Substitutions in a nanobody against a DUF3224 domain-containing protein

Target, a DUF3224 domain-containing protein from Alteromonadales: MTATGTFEVDLSPQKDEAAPVGRMLIDKTYQGDLVGKGIGQMISKRTDNGVAVYFAIEEFEGTLQGKSGTFTLLHNGKMSAEVQSLDITILEGSASGELTGLTGAMRIIQQDGKHSYELDFEL

Starting nanobody binder, numbered sequentially rather than by an antibody scheme: QWQLVESGGGLVQAGGSLRLSCTASGFTFSNYEMGWYRQTAGNEREWVAFIDIGGKTLYADSVKGRFTISRDNAKNTVYLQMNSLKPEDTAVYYCAALDLLSPTASWGQGTPVTVSS

In silico complex, binder last:
Amino acid sequence: MTATGTFEVDLSPQKDEAAPVGRMLIDKTYQGDLVGKGIGQMISKRTDNGVAVYFAIEEFEGTLQGKSGTFTLLHNGKMSAEVQSLDITILEGSASGELTGLTGAMRIIQQDGKHSYELDFEL
Amino acid sequence: QWQLVESGGGLVQAGGSLRLSCTASGFTFSNYEMGWYRQTAGNEREWVAFIDIGGKTLYADSVKGRFTISRDNAKNTVYLQMNSLKPEDTAVYYCAALDLLSPTASWGQGTPVTVSS
Repeated sequence: MTATGTFEVDLSPQKDEAAPVGRMLIDKTYQGDLVGKGIGQMISKRTDNGVAVYFAIEEFEGTLQGKSGTFTLLHNGKMSAEVQSLDITILEGSASGELTGLTGAMRIIQQDGKHSYELDFEL
Repeated sequence: QWQLVESGGGLVQAGGSLRLSCTASGFTFSNYEMGWYRQTAGNEREWVAFIDIGGKTLYADSVKGRFTISRDNAKNTVYLQMNSLKPEDTAVYYCAALDLLSPTASWGQGTPVTVSS
């Protein structure tokens, strides 16, 4: 099954002088087949040769195609001048409510600053 | 419409300074990490400087201490202050907006910089 839509996002830097990596709060508002909020913590690092990585744990609360619940998304993204990859998966066992047993993976498409998602899922 | 527009390039004598600007439009600038890259003829584009969303900076060793990257989110602009310029700094300089979430890199057209000896 595939869920699609868009999201708006705000990234808020978290001050942490002791942290060896960048830290951001992710605040998403989902529209479309997902309706709700995604709140996450992101860590990131950029190397001296310009490669960037990020990892995040995002907590979704809302509805998936009209079914209410929560679930956790695990993000692993990498960017360089030549290569870009993104892996976003639903953490096994994280789903609640009508979404209990939910599994899947998400893709993000960005064009002209607009973020769209495609969630392939089984429930 | 989403755009990146660079300016401030030109001809300068060795030891001189230039300030490059890159102005973004059509998107939420504060959600992007920003970078400067440069390219000489026949070579791959090389990374020069980076500024993250929180304002943390990182520099390539070849420019450290001479170049300063900064951002002004109210003006949707990233800057590269280039001091103590050397002939080997001669290149076309490109601004990049780095959407870490998608992940996607978007590039400006480039602004040429020539440092004469």

All structures and outcomes here are computed, not measured, and real binding may differ.

1. Would you expect N31T/I53F/G54A to help this binder engage the target? Prediction: No, it should hinder engagement. In CDR1, N31 hydrogen-bonds to the backbone of target V9 and L11; in CDR2, I53 rests against target L11, P13 and M24, while G54 grazes target P13. The mutant cannot be placed reliably, so its contacts are unknown. The starting design remains the template, the best design so far, on which each mutant is built.

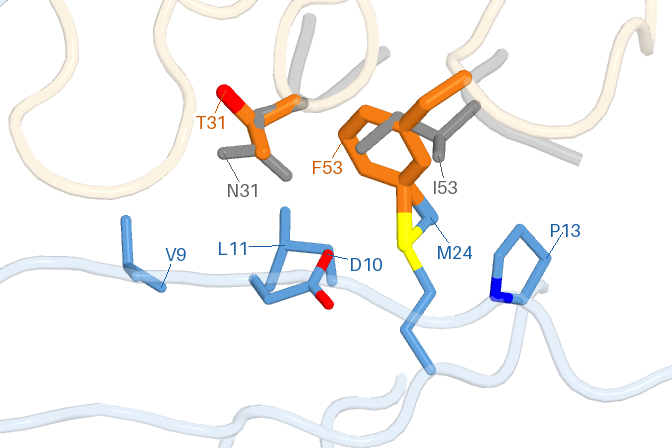
Binder I53F and N31T near target V9, L11, P13 and M24, with old side chains gray, new ones orange and target residues blue. Only one of the repeated predictions is pictured each time, with dashes for its possible hydrogen bonds; some don't hold up in repeat predictions, and the text doesn't count them.

2. Does N31Y/L100D gain or lose affinity compared with the template? Prediction: It loses a great deal. No dependable pose emerges. L100, in CDR3, lightly contacts a largely nonpolar patch including target M42, Y54 and M79. A charge may be costly there, but so may replacing N31.

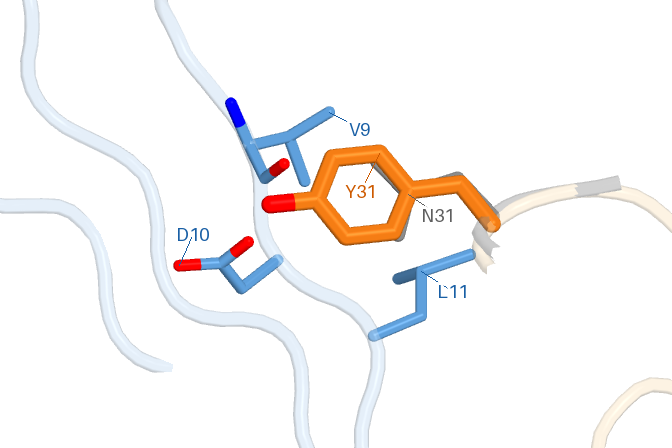
N31Y, overlaid on the template's pose, near target V9, D10 and L11.

3. Should F50Y/L101F bind worse than the template? Prediction: Yes, worse. Binder F50 lies against target R46, and L101 sits among target V9, L11, M42 and Y54. Both side chains grow, so crowding is possible, but the mutant's position is too uncertain to tell.

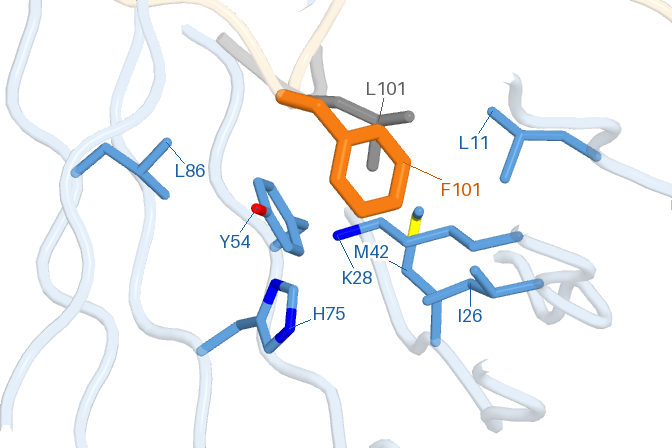
L101F near target L11, M42 and Y54.

4. Is K56M/L98W a stronger binder than the template? Prediction: No, about equivalent. Binder position 56 makes no consistent contact before or after. W98 presses on target M79, which L98 only brushes, but binder P103 loses that contact and L101 loses target Y54. Gains and losses may cancel.

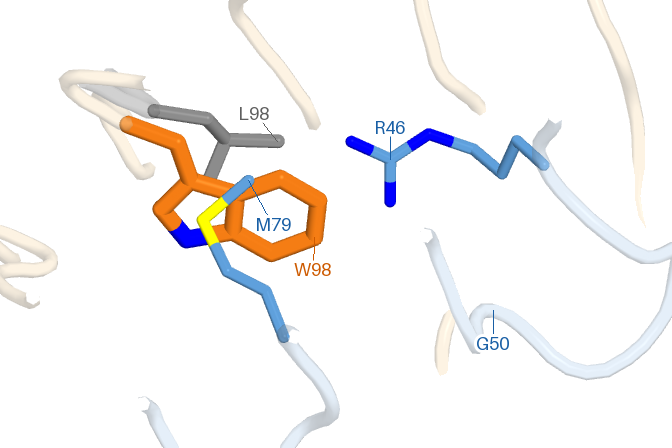
L98W near target R46, G50 and M79.

5. Would you expect D99Q/P103Y to help engagement? Prediction: No, it should hinder it severely. Binder D99 hydrogen-bonds to target Q110 and H115, and P103 fits against target M79, S85 and L86. The substitutions remove a charge and swap a compact, rigid residue for a bulky one. Without a reliable pose, the cause stays open.

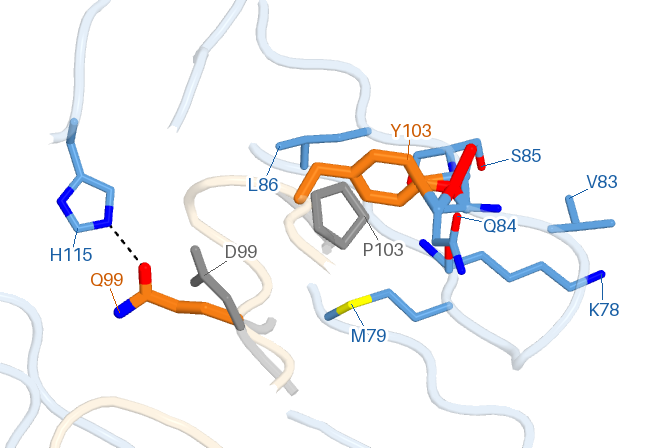
P103Y and D99Q near target M79, L86 and H115.

6. Does F27L/L101S gain or lose affinity? Prediction: It loses affinity. Binder F27 only grazes target G113, whereas L101 covers a hydrophobic patch around target V9 and L11. Polar serine may suit that patch poorly, though the mutant's placement is uncertain and neither substitution is tested alone.

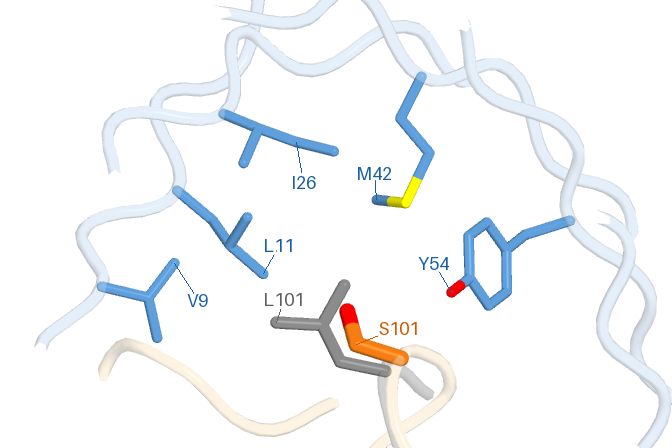
L101S, overlaid on the template's pose, near target V9, L11 and M42.

7. Should D99Q/P103S/A105Y bind worse than the template? Prediction: No, about the same. Q99 keeps the hydrogen bond to target H115 but not Q110. S103 trades proline's packing for a hydrogen bond to the backbone of target S85. Y105 spreads across target M79, S80, A81 and Q84, a surface alanine hardly reaches, perhaps offsetting the losses.

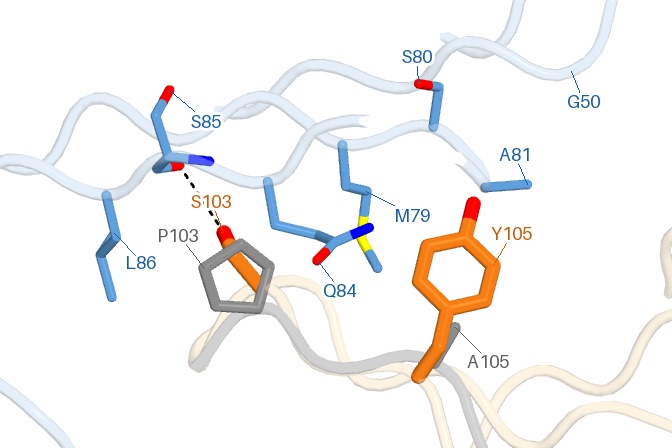
P103S and A105Y near target M79, Q84 and S85.

8. Is L100I/S102R a stronger binder than the template? Prediction: No, far weaker. Binder S102 sits close to target L86, I108 and Q110, where a long, charged arginine may not fit. Isoleucine's branching near the backbone could also disturb CDR3. No trustworthy pose distinguishes these explanations.

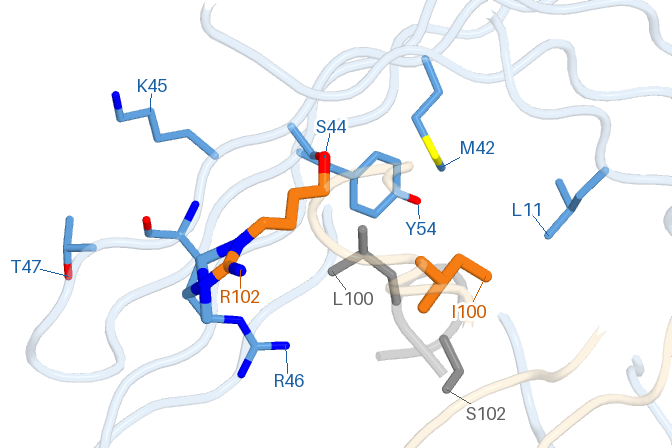
L100I and S102R with target M42, R46 and Y54.

9. Would you expect L100K/P103N to help engagement? Prediction: No, it should hinder it. Two nonpolar binder residues near target M79 become charged or polar. Burying such groups without partners is generally costly, a plausible reason here, although the new contacts cannot be resolved.

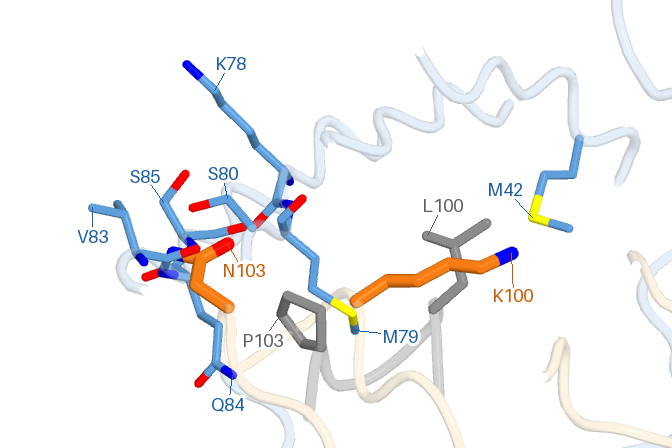
P103N and L100K, overlaid on the template's pose, near target M42, M79 and S85.

10. Does L98F/L100F gain or lose affinity? Prediction: Neither; affinity is roughly conserved. Both rings make fuller contact than the leucines, F98 with target M79 and F100 with target A52, Y54 and M79. However, the packing and backbone hydrogen bond to target Y54 merely pass from binder L101 to F100, which may limit any benefit.

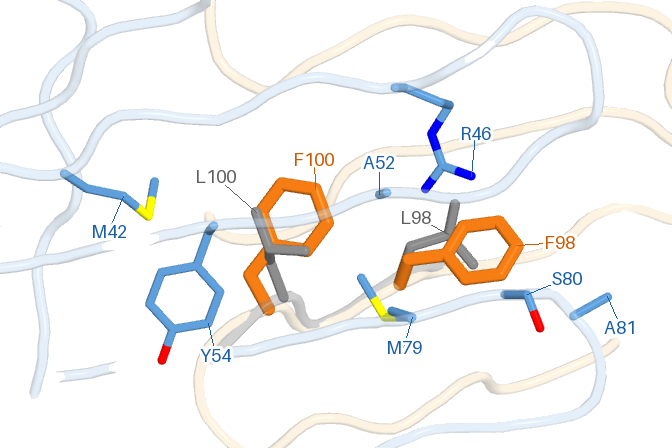
L100F and L98F near target A52, Y54 and M79.

11. Should F50Y/D99Y/P103L bind worse than the template? Prediction: Yes, far worse. The mutant has no credible placement. Replacing D99 removes the carboxylate that bonds to target Q110 and H115, a possible cause, but larger side chains facing target R46 and L86 may contribute.

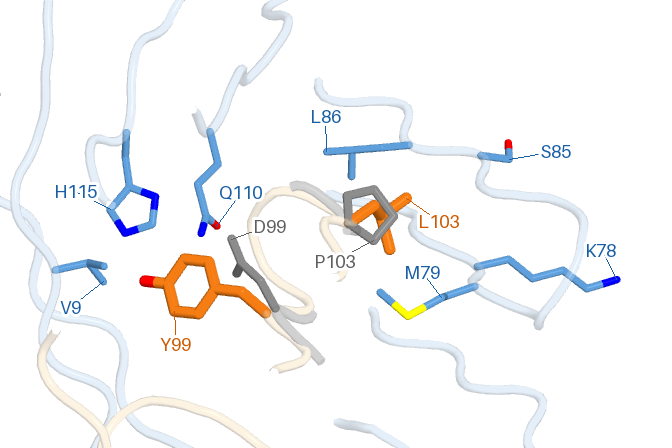
P103L and D99Y near target L86, Q110 and H115.

12. Is E33D/L58W a stronger binder than the template? Prediction: No, about equivalent. The shorter D33 preserves the salt bridge to target R46, suggesting that either acid serves. W58 leans on that arginine and hydrogen-bonds to its backbone, where L58 makes only glancing contact. The added contacts do not explain the unchanged outcome.

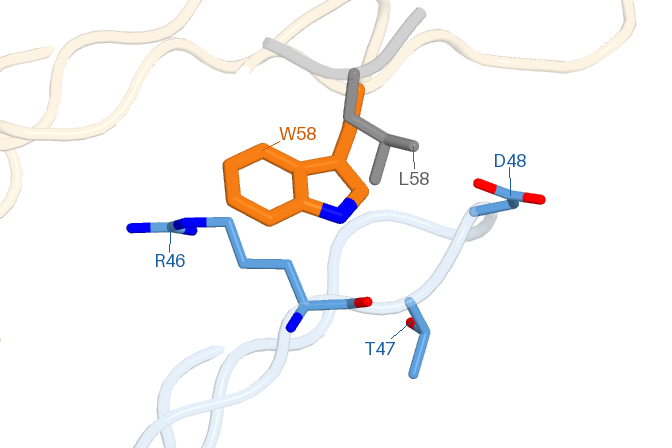
L58W near target R46, T47 and D48.

13. Would you expect I53L/A105F to help engagement? Prediction: Yes, it should help. L53 keeps isoleucine's contacts with target L11, P13 and M24, while F105 extends beyond alanine to cover target M79, S80, A81 and Q84. The ring plausibly helps by burying more surface, but it is not tested alone, and mutant 7 covers the same patch without net gain. This mutant becomes the template.

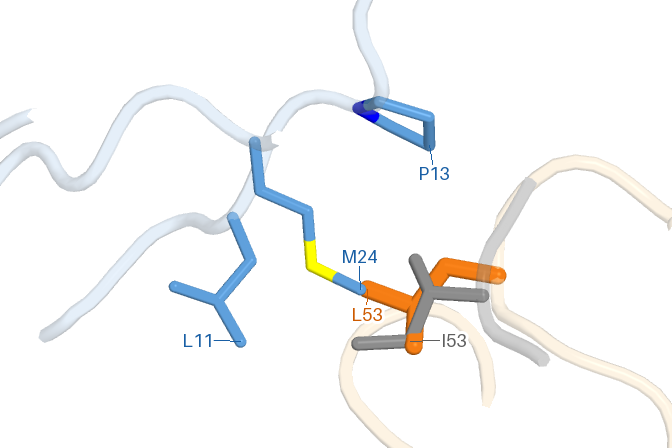
I53L near target L11, P13 and M24.

14. Does F50N/T104S gain or lose affinity against the new template? Prediction: Neither; affinity is roughly conserved. N50 still meets target R46, though no longer G50, and S104 retains threonine's hydrogen bond to target Q110. A ring at binder position 50 appears dispensable. Neither substitution is carried forward from this mutant.

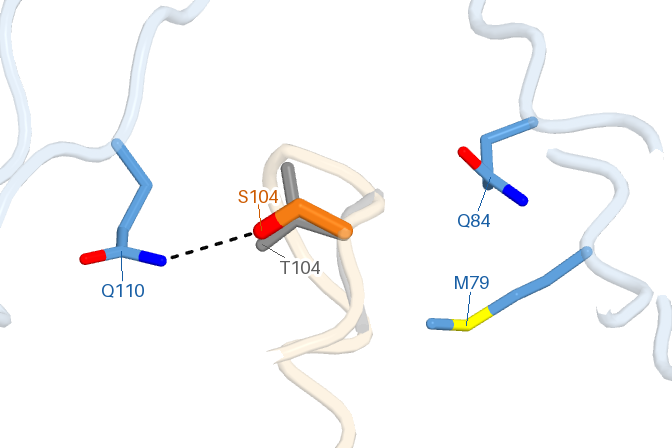
T104S near target M79, Q84 and Q110.

15. Should L98V/S102F bind worse than the template? Prediction: Yes, worse. V98 keeps contact with target M79, and F102 lies against target I108, I109 and Q110, a stretch serine only skims. Yet binder L101 loses its backbone hydrogen bond to target Y54, and P103 loses target S85, so the added bulk may displace CDR3.

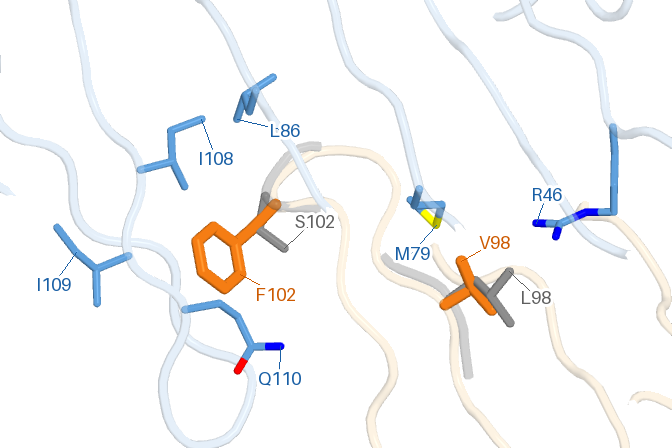
S102F and L98V near target M79, I108 and Q110.

16. Is F50N/D52H/P103M a stronger binder than the template? Prediction: Yes, stronger. N50 stays against target R46, and H52 reaches target M24, whereas D52 has no steady partner. Flexible, nonpolar M103 meets target Y54, G77 and L86, rather than proline's M79, S85 and L86. Target Y54 now hydrogen-bonds to binder E33 instead of L101, and binder T104 loses its bond to target Q110. Since F50N appears neutral in mutant 14, H52 and M103 are the likelier contributors. All three substitutions enter the template.

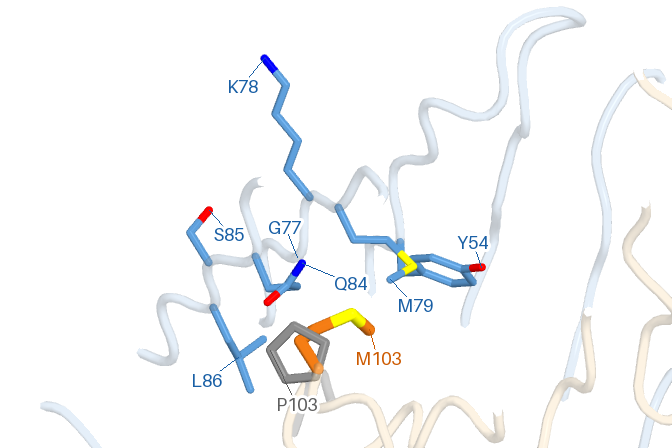
P103M near target Y54, G77 and L86.

17. Would you expect N50Y/H52I/L101F to help engagement? Prediction: No, it should hinder it. Y50 adds a hydrogen bond to target R46, and F101 extends leucine's contacts to target I26, K28, M42 and I108, but I52 loses target M24. That loss or crowding may outweigh the additions; Y50 and L101F also fare poorly together in mutant 3.

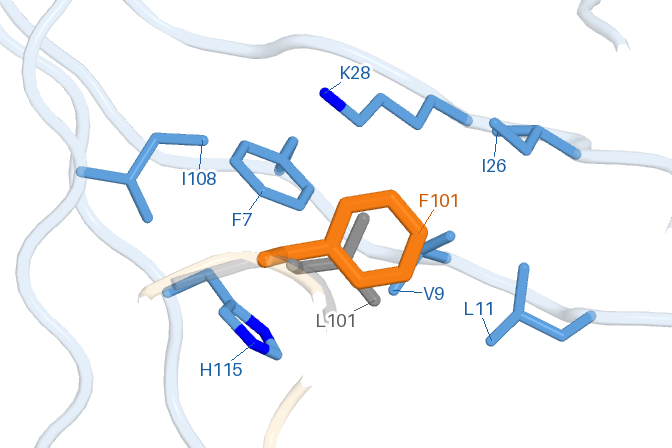
L101F near target F7, V9, L11 and I26.

18. Does L58Y/L101A gain or lose affinity? Prediction: It gains affinity. Y58, like leucine, rests on target R46, and aromatic rings generally pair well with arginine. A101 gives up target F7, V9 and L11 for H115, while binder T104 regains its hydrogen bond to target Q110. A small nonpolar residue may let CDR3 settle, though the two effects cannot be separated. Both substitutions enter the template.

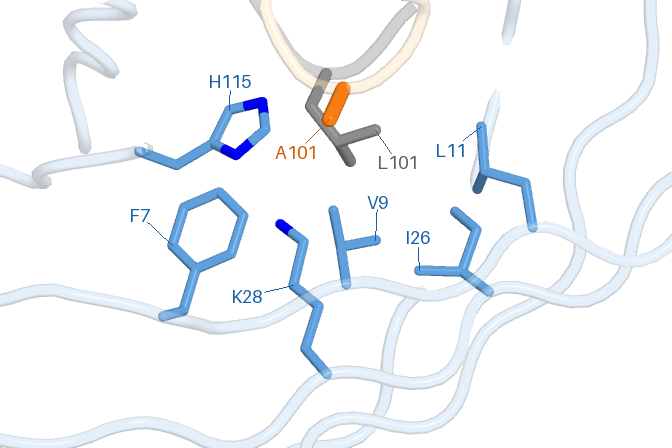
L101A near target F7, V9, L11 and H115.

19. Should N31S/D99T bind worse than the template? Prediction: Yes, far worse. S31 loses asparagine's hydrogen bonds to the backbone of target V9 and L11. T99 touches target Q110 and H115 but lacks aspartate's hydrogen bond to the histidine. These shorter side chains probably cannot reproduce the bonding geometry, and the template stands.

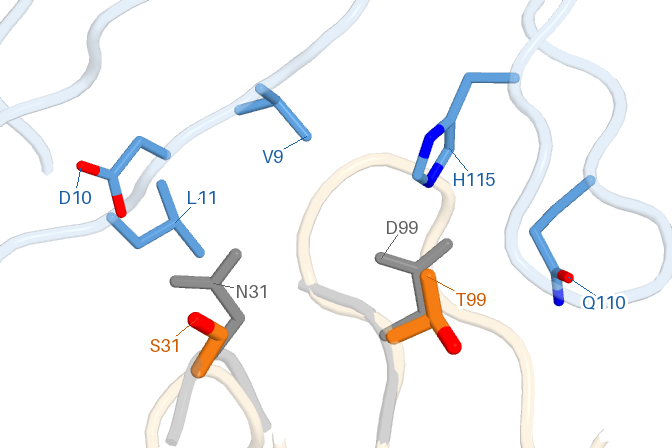
D99T and N31S near target V9, L11, Q110 and H115.

The best design is mutant 18, which carries F50N/D52H/I53L/L58Y/L101A/P103M/A105F. It has a confidently modelled interface and is predicted to bind far better than the starting design.

Final sequence: QWQLVESGGGLVQAGGSLRLSCTASGFTFSNYEMGWYRQTAGNEREWVANIHLGGKTYYADSVKGRFTISRDNAKNTVYLQMNSLKPEDTAVYYCAALDLASMTFSWGQGTPVTVSS

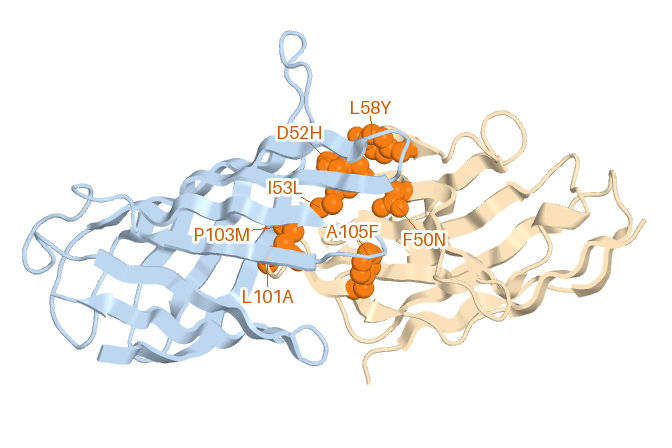
The final complex, with the target pale blue, the binder pale orange and side chains that differ from the start as orange spheres.

Against this target, the predictions favor keeping the binder's polar anchors: N31 for the backbone of target V9 and L11, an acid at 33 for target R46, D99 for target H115, and a hydroxyl at 104 for target Q110. Around these, they favor binder W47, N50 and Y58 against target R46, and binder H52 and L53 against target M24. In CDR3, they favor nonpolar residues at 98 and 100, methionine at 103 and phenylalanine at 105, together covering the surface around target Y54 and M79. Alanine suits binder position 101, at least alongside Y58.

The predictions disfavor designs with charge or isoleucine at binder position 100, bulk at 102, serine or phenylalanine at 101, tyrosine at 50, tyrosine or leucine at 103, or a replacement for N31. Each preference is inferred from combined substitutions, and extra contacts alone do not ensure better predicted binding.